Scientist: The target is ADP-ribosyl-(dinitrogen reductase) hydrolase from Pseudomonadota.

Target sequence: MKNLEISGGVLDKLANKHQVERKEVEQCFRNINGPLLIDNREDHRTNPPTLWFLSYTNKGRLLKIAYIQRGSTIHLRTCYEPNQNEISIYTSHTKRRVK

Starting nanobody sequence: EVQLVESGGRLVRTGGSLRLSCAASGRTSSIYLMGWFRQAPGKEREVVAAISWGGDSTWHADFVKGRFTISRDNAKNTVYLQMNSLKPEDTAVYYCAAFMFNRAGELEYYWGQGTQVTVSS

Predicted complex (target, then binder):
Amino acid sequence: MKNLEISGGVLDKLANKHQVERKEVEQCFRNINGPLLIDNREDHRTNPPTLWFLSYTNKGRLLKIAYIQRGSTIHLRTCYEPNQNEISIYTSHTKRRVK
Amino acid sequence: EVQLVESGGRLVRTGGSLRLSCAASGRTSSIYLMGWFRQAPGKEREVVAAISWGGDSTWHADFVKGRFTISRDNAKNTVYLQMNSLKPEDTAVYYCAAFMFNRAGELEYYWGQGTQVTVSS
Repeated sequence: MKNLEISGGVLDKLANKHQVERKEVEQCFRNINGPLLIDNREDHRTNPPTLWFLSYTNKGRLLKIAYIQRGSTIHLRTCYEPNQNEISIYTSHTKRRVK
Repeated sequence: EVQLVESGGRLVRTGGSLRLSCAASGRTSSIYLMGWFRQAPGKEREVVAAISWGGDSTWHADFVKGRFTISRDNAKNTVYLQMNSLKPEDTAVYYCAAFMFNRAGELEYYWGQGTQVTVSS
């Protein structure tokens, strides 16, 4: 995934705190099956805005991906296994859409 | 591919209001995010507001918070930017952008041609 940038500090956090590999992040982007949400929490606001979604790795691991879009480049903010509250929030947004 | 057509930009006085429109056509079902960007002469293009494709989440830059509102009309595939309390520093070309993933999982961008907003003192 050519346009995915993960800084050294974020890579260390993924490996040491969350046990997440770059390839798992790439799989989650390829496997997107739901909406992208904007993280609009007052204490976590960014410019450009942080986007997040839940997705599965190819082996079925559920991860939350948070990133910033700068031009054509995706800058990963974090990736980790979501808690129950995050799963509930994400699921509520998928059910609110009517097509 | 997606085509975006902006409209609504014009000359207004300080304190005035405008509503910009961005009509999306083509492969719109793959869009996950739309946004408004602006670029003043000699400056970098900057994000003004963004909206999720479902319309569930919005974001506004701090420099426009309380003055501009992004919204979406589901039936028309159209995104709006309501701009109130305009200031001379809001003078710029305003661009609509759509963000989607292609079949290889790569991010694609589509930009409109831009619409000029000029705010006179």

Colleague: All structures and binding effects here are computed, not measured.

Scientist: The first replacement in the binder is S52P. Ser52, in CDR2, only grazes the target's Leu36 and Ile38. What happens?

Colleague: It is predicted to impair binding, and the design has no reliable placement on the target. Proline may distort the loop by restricting its backbone. The starting sequence remains the template, meaning the best design so far, on which each new one is built.

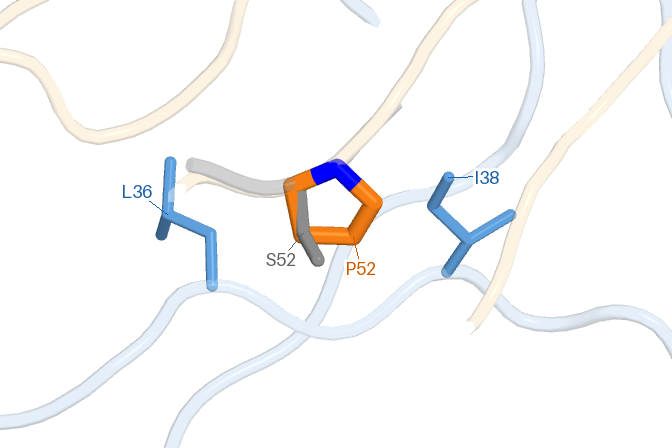
S52P near target Leu36 and Ile38, with the old side chain gray, the new one orange and target residues blue. These views use one predicted model apiece and draw its polar contacts as dashes; the text counts only contacts that most of the models share.

Scientist: What about L33V? Leu33, in CDR1, rests against the target's Ile38 and Leu51.

Colleague: Predicted binding is about the same. The shorter valine keeps Leu51 but loses Ile38, while binder Tyr32 picks up target Gly34 and Pro35, which may compensate. The template keeps leucine.

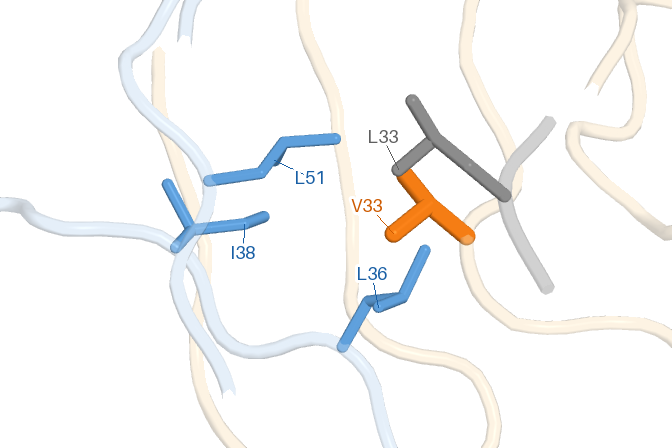
L33V beside target Leu36, Ile38 and Leu51.

Scientist: F99W and L107N come together in CDR3. Phe99 lies against target Gln69, and Leu107 against target Ile74.

Colleague: The pair is predicted to be tolerated, without a gain, and is not carried forward. Tryptophan still meets Gln69, asparagine makes no lasting contact, and binder Tyr32 gains target Pro35. Both replacements could be neutral, or their effects could cancel.

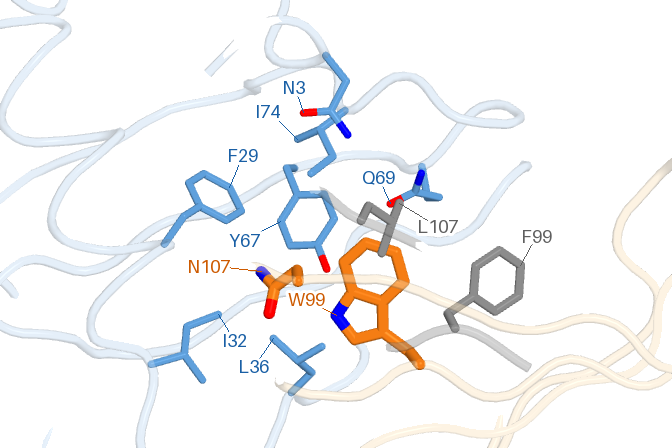
F99W and L107N among target residues including Tyr67, Gln69 and Ile74.

Scientist: How do L33Y and S57Y fare together? Leu33 touches target Ile38 and Leu51, and Ser57 in CDR2 also touches Ile38.

Colleague: Predicted binding is weaker, so the template stays. No dependable bound structure emerges. Two bulky rings may crowd the space around Ile38, though neither can be blamed individually.

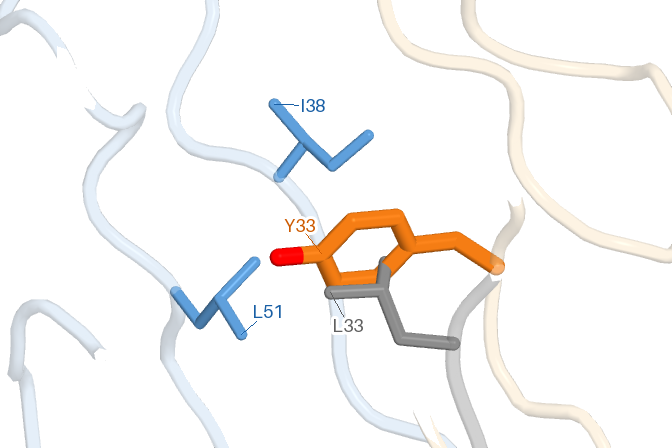
L33Y beside target Ile38 and Leu51.

Scientist: And L33R alone, replacing that same leucine next to target Ile38 and Leu51?

Colleague: It is expected to reduce affinity and is dropped. The binder's placement becomes uncertain, but a long, charged side chain plausibly suits these two hydrophobic neighbors poorly, since neither can offset its charge.

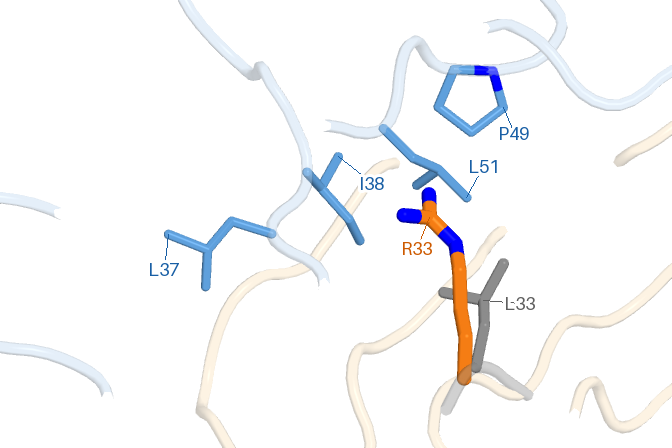
L33R overlaid on the template's pose, near target Leu37, Ile38, Pro49 and Leu51.

Scientist: Next are S52V and W59L, both in CDR2. Ser52 brushes target Leu36 and Ile38. Trp59 covers target Ile38, Asn47 and Pro49 and hydrogen-bonds to the backbone of Thr46.

Colleague: Together they are predicted to diminish binding, leaving the template unchanged. There is no trustworthy complex to inspect. Leucine lacks tryptophan's broad ring and hydrogen-bond donor, which could matter, but this design does not separate the two replacements.

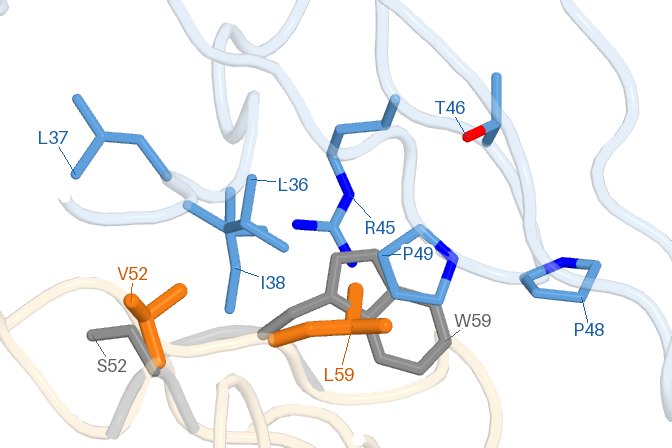
S52V and W59L overlaid on the template's pose, near target residues including Leu36, Ile38, Thr46 and Pro49.

Scientist: What does Y109N do? Tyr109, in CDR3, leans on target Ser72.

Colleague: It is predicted to improve binding, and this design becomes the template. Asn109 forms a hydrogen bond with target Gln69. A compact amide may match this polar patch better than a large ring does.

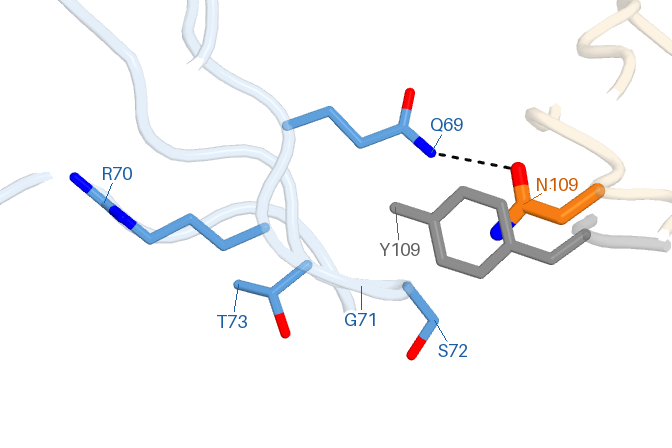
Y109N beside the target stretch from Gln69 to Thr73.

Scientist: Then Y32N in CDR1, where Tyr32 sits against target Leu36?

Colleague: Predicted binding is stronger, so Asn32 joins Asn109 in the template. The asparagine touches Leu36 just as tyrosine does, and the contacts don't explain the gain.

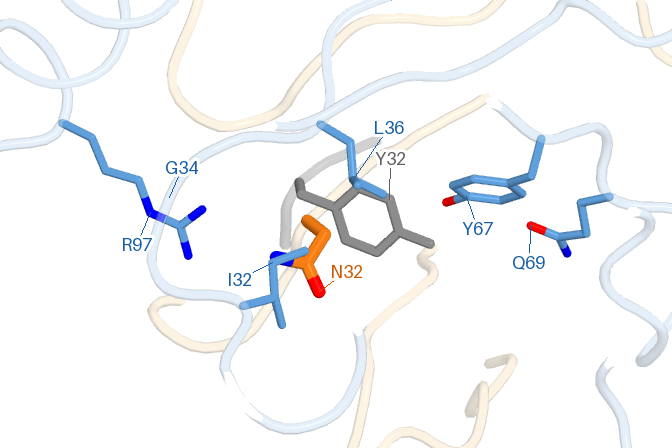
Y32N among target residues including Ile32, Gly34 and Leu36.

Scientist: What about W59M? The tryptophan spans target Ile38, Asn47 and Pro49, with its hydrogen bond to the Thr46 backbone.

Colleague: That is predicted to be severely damaging, and the template keeps Trp59. No convincing bound arrangement remains. Methionine is hydrophobic too, so the likely need is for something more specific, such as a broad, rigid ring that reaches several residues at once.

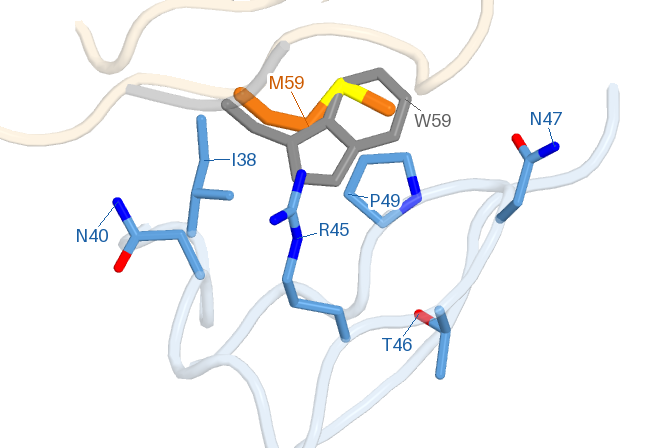
W59M near target residues including Ile38, Thr46, Asn47 and Pro49.

Scientist: And F99M, at the CDR3 phenylalanine lying against target Gln69?

Colleague: Predicted binding is much weaker, so it is not kept. Methionine still touches Gln69, and the contacts alone don't account for the drop. Since the design with tryptophan here holds up, a flat ring may be what matters.

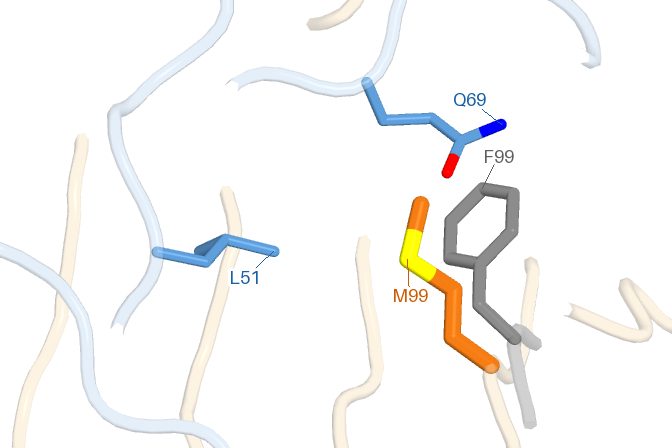
F99M beside target Leu51 and Gln69.

Scientist: Now S52M with F101Y. In this template, Ser52 skims target Leu36, Leu37 and Ile38. Phe101, in CDR3, nestles among target Phe29, Ile32, Leu36, Tyr67 and Ile74.

Colleague: The pair is expected to reduce affinity sharply, and the template stands. The binder cannot be placed with confidence. Methionine may be too long, or tyrosine's hydroxyl may be awkward to bury in that largely hydrophobic cluster, but the cause is unresolved.

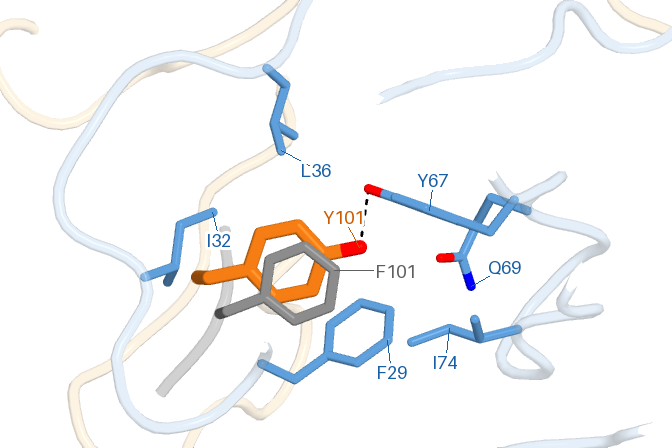
F101Y among target residues including Phe29, Ile32, Leu36, Tyr67 and Ile74.

Scientist: What happens with F99H and F101R? Phe99 meets target Gln69, and Phe101 occupies that same cluster around target Phe29 and Ile32.

Colleague: They are predicted to boost binding, and both enter the template. His99 stays against Gln69 and adds a hydrogen bond to target Tyr67. Arg101 touches target Ile32 and hydrogen-bonds to the backbone of target Arg30 and Ile32.

Elsewhere, binder Leu107 trades target Gln69 for Phe29 and Ile32, framework Val47 gains target Pro49, and binder Ser57 loses a hydrogen bond to the target's Ile38 backbone. The new polar bonds may supply the gain while Leu107 covers some of the surface phenylalanine vacates, though the credit belongs to the pair.

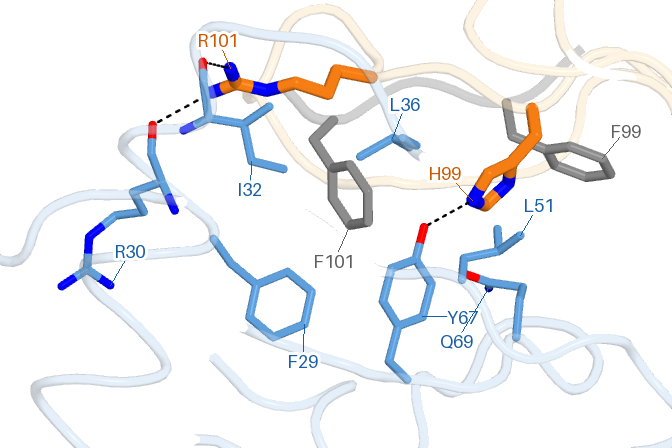
F99H and F101R with target residues including Arg30, Ile32, Tyr67 and Gln69.

Scientist: What about S29M in CDR1? Ser29 has no persistent contact with the target.

Colleague: Predicted binding is essentially unchanged, and the template keeps serine. Methionine finds no steady partner either, so this position probably lies outside the interface.

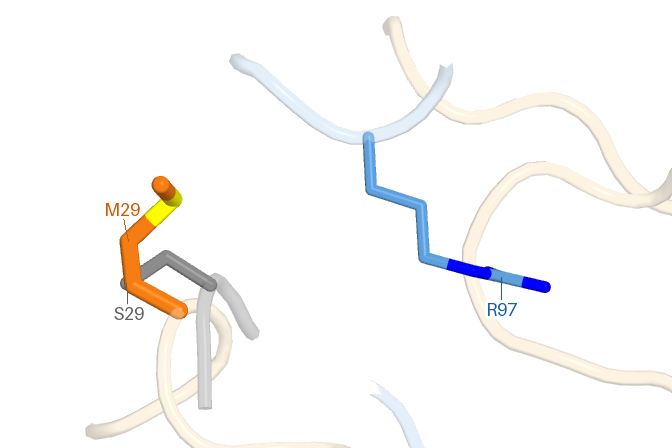
S29M shown with target Arg97.

Scientist: Next, N32H with S52V. Asn32 rests on target Leu36, and Ser52 only just reaches target Ile38.

Colleague: This design is expected to enhance affinity and becomes the template. His32 keeps the Leu36 contact and Val52 settles against Ile38, although binder Arg101 no longer lies against target Ile32. Valine may fill a small hydrophobic gap, but its share cannot be separated from histidine's. Its presence here also suggests that W59L is the liability in the earlier S52V design.

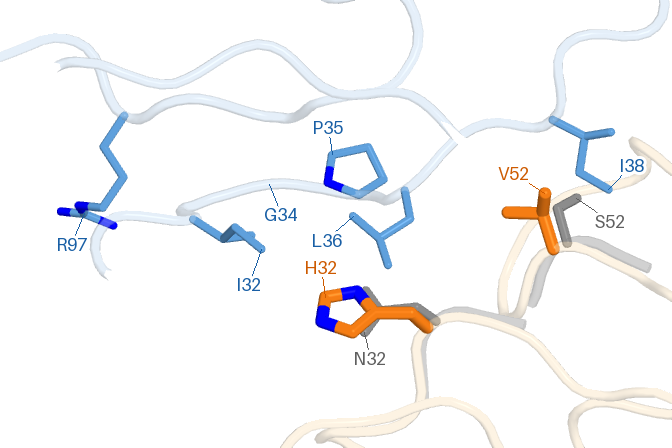
N32H and S52V near target residues including Pro35, Leu36 and Ile38.

Scientist: How about W59A with R101Y? Trp59 covers target Ile38, Asn47 and Pro49. Arg101 now lies along target Arg30 and hydrogen-bonds to the backbone of Phe29 and Arg30.

Colleague: They are predicted to impair binding greatly, so neither is kept. The modelled complex is too uncertain to read contacts from. Alanine removes the large ring, and tyrosine cannot reproduce arginine's several hydrogen-bond donors, so two anchors may be lost at once.

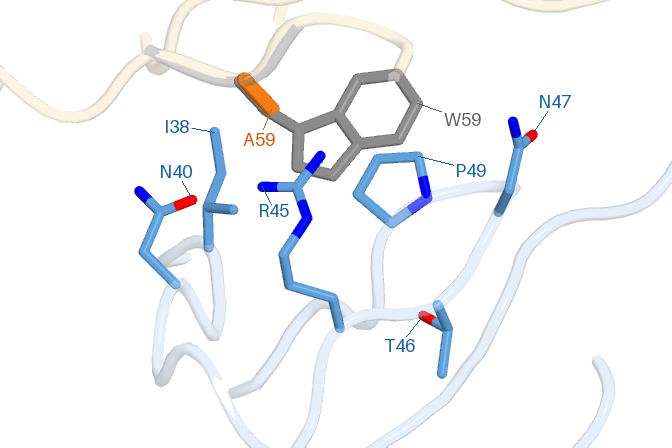
W59A overlaid on the template's pose, near target residues including Ile38, Asn47 and Pro49.

Scientist: And E106T? Glu106, in CDR3, makes only glancing contact with target Asn3.

Colleague: It is predicted to be tolerated, with no real change, and the template stays. Threonine touches Asn3 just as lightly, suggesting that the negative charge here contributes little.

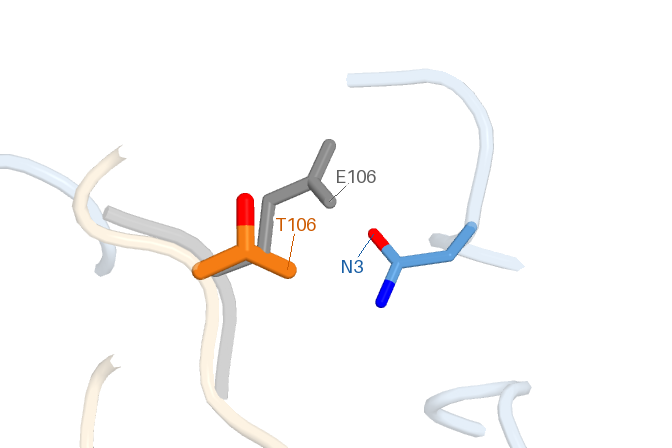
E106T beside target Asn3.

Scientist: What do S57G and W59F do in CDR2? Ser57 now hydrogen-bonds to target Asn40, while Trp59 sits on target Ile38, Asn47 and Pro49.

Colleague: Predicted binding is weaker, and the design is set aside. Gly57 loses the Asn40 bond and merely brushes Ile38. Phe59 keeps Ile38 and Pro49 but exchanges Asn47 for target Arg45. Binder Asp56 gains a salt bridge with target Arg96, apparently too little to compensate. The missing hydroxyl, a looser loop or the smaller ring could each contribute.

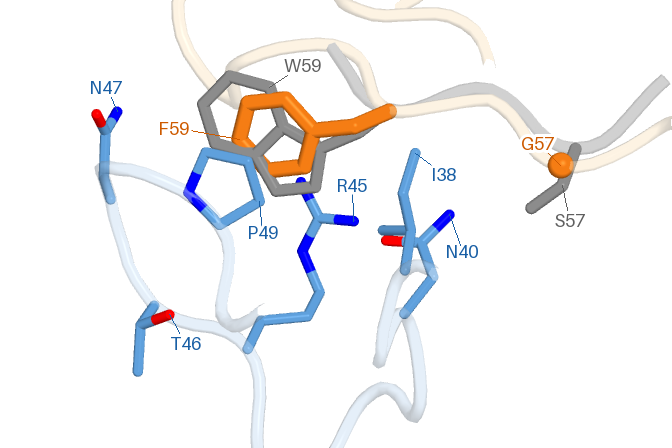
S57G and W59F with target residues including Ile38, Asn40, Arg45 and Pro49.

Scientist: Then L33I with N109R? Leu33 contacts target Leu36, Ile38 and Leu51, and Asn109 by now only grazes target Gln69.

Colleague: The combination is predicted to diminish binding substantially, so the template holds. Ile33 keeps all three partners. Arg109 presses against Gln69, binder His99 loses its contact there, and binder Trp59 regains its bond to the target's Thr46 backbone. Arginine may displace His99, although a poor fit of isoleucine's branched shape cannot be excluded.

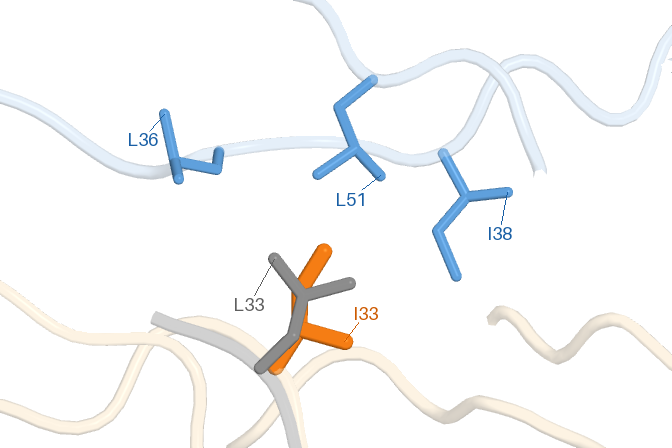
L33I beside target Leu36, Ile38 and Leu51.

Scientist: What about H32L with R101F? His32 touches target Leu36, and Arg101 lies along target Arg30, bonding to the backbone there and at Phe29.

Colleague: The pair is predicted to be damaging and is not adopted. Leu32 still meets Leu36, while Phe101 rests on target Ile32 without the backbone bonds. Binder His99 gains a hydrogen bond to target Gln69, but binder Ser57 loses its bond to target Asn40, and binder Leu107 loses target Leu36. Losing arginine's bonds is a plausible cause, though H32L may share the blame.

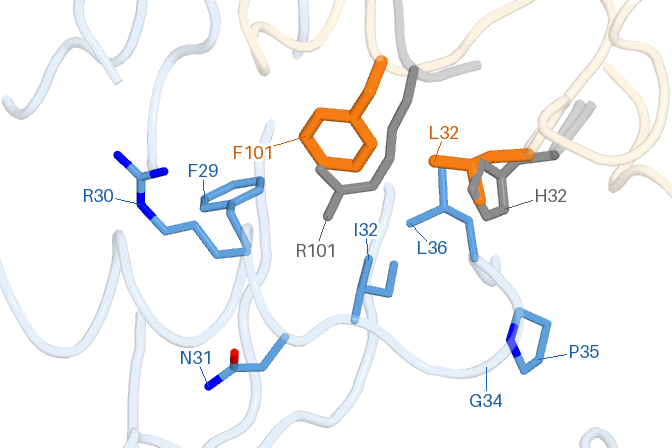
H32L and R101F with target residues including Phe29, Arg30, Ile32 and Leu36.

Scientist: Which design comes out best overall?

Colleague: The template that results from N32H and S52V. Relative to the start it carries Y32H, S52V, F99H, F101R and Y109N. Its predicted binding is far stronger, and its interface is modelled with confidence.

Final sequence: EVQLVESGGRLVRTGGSLRLSCAASGRTSSIHLMGWFRQAPGKEREVVAAIVWGGDSTWHADFVKGRFTISRDNAKNTVYLQMNSLKPEDTAVYYCAAHMRNRAGELENYWGQGTQVTVSS

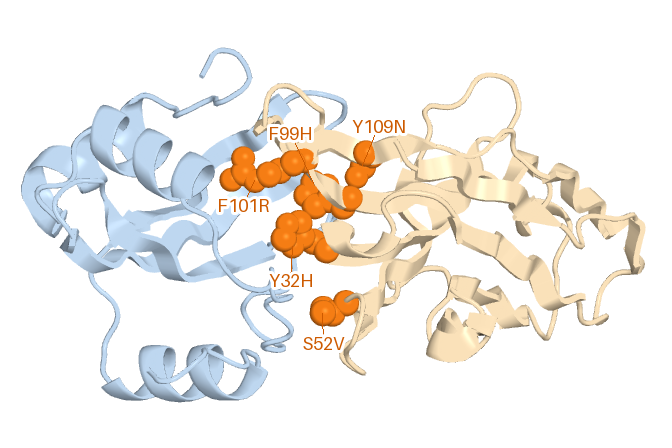
The whole final complex, with the target pale blue, the binder pale orange and side chains that differ from the start as orange spheres.

Scientist: So what does this target want from a binder?

Colleague: The predictions favor modest hydrophobic side chains over the target's Leu36, Ile38 and Leu51, supplied by binder Leu33 and Val52, with His32 alongside. They favor tryptophan at binder position 59, spanning target Ile38, Asn47 and Pro49, as every design that replaces it has weaker predicted binding. Nearby, binder Ser57 and the Thr58 backbone hydrogen-bond to target Asn40, while the framework's His60 backbone and Asp62 hold target Arg45.

In CDR3, they favor a ring at position 99 against target Gln69, best as histidine paired with Arg101, which bonds to the target's backbone at Phe29 and Arg30. Asparagine is preferred to tyrosine at 109. Binder Leu107 covers target Phe29, Leu36, Tyr67 and Ile74, while binder positions 29 and 106 seem to matter little.

The predictions argue against proline at binder position 52, arginine at 33, and methionine at 59 or 99. Less certainly, because the evidence comes from paired replacements, they also disfavor bulky residues at 33, 52 and 57, tyrosine at 101, and arginine at 109.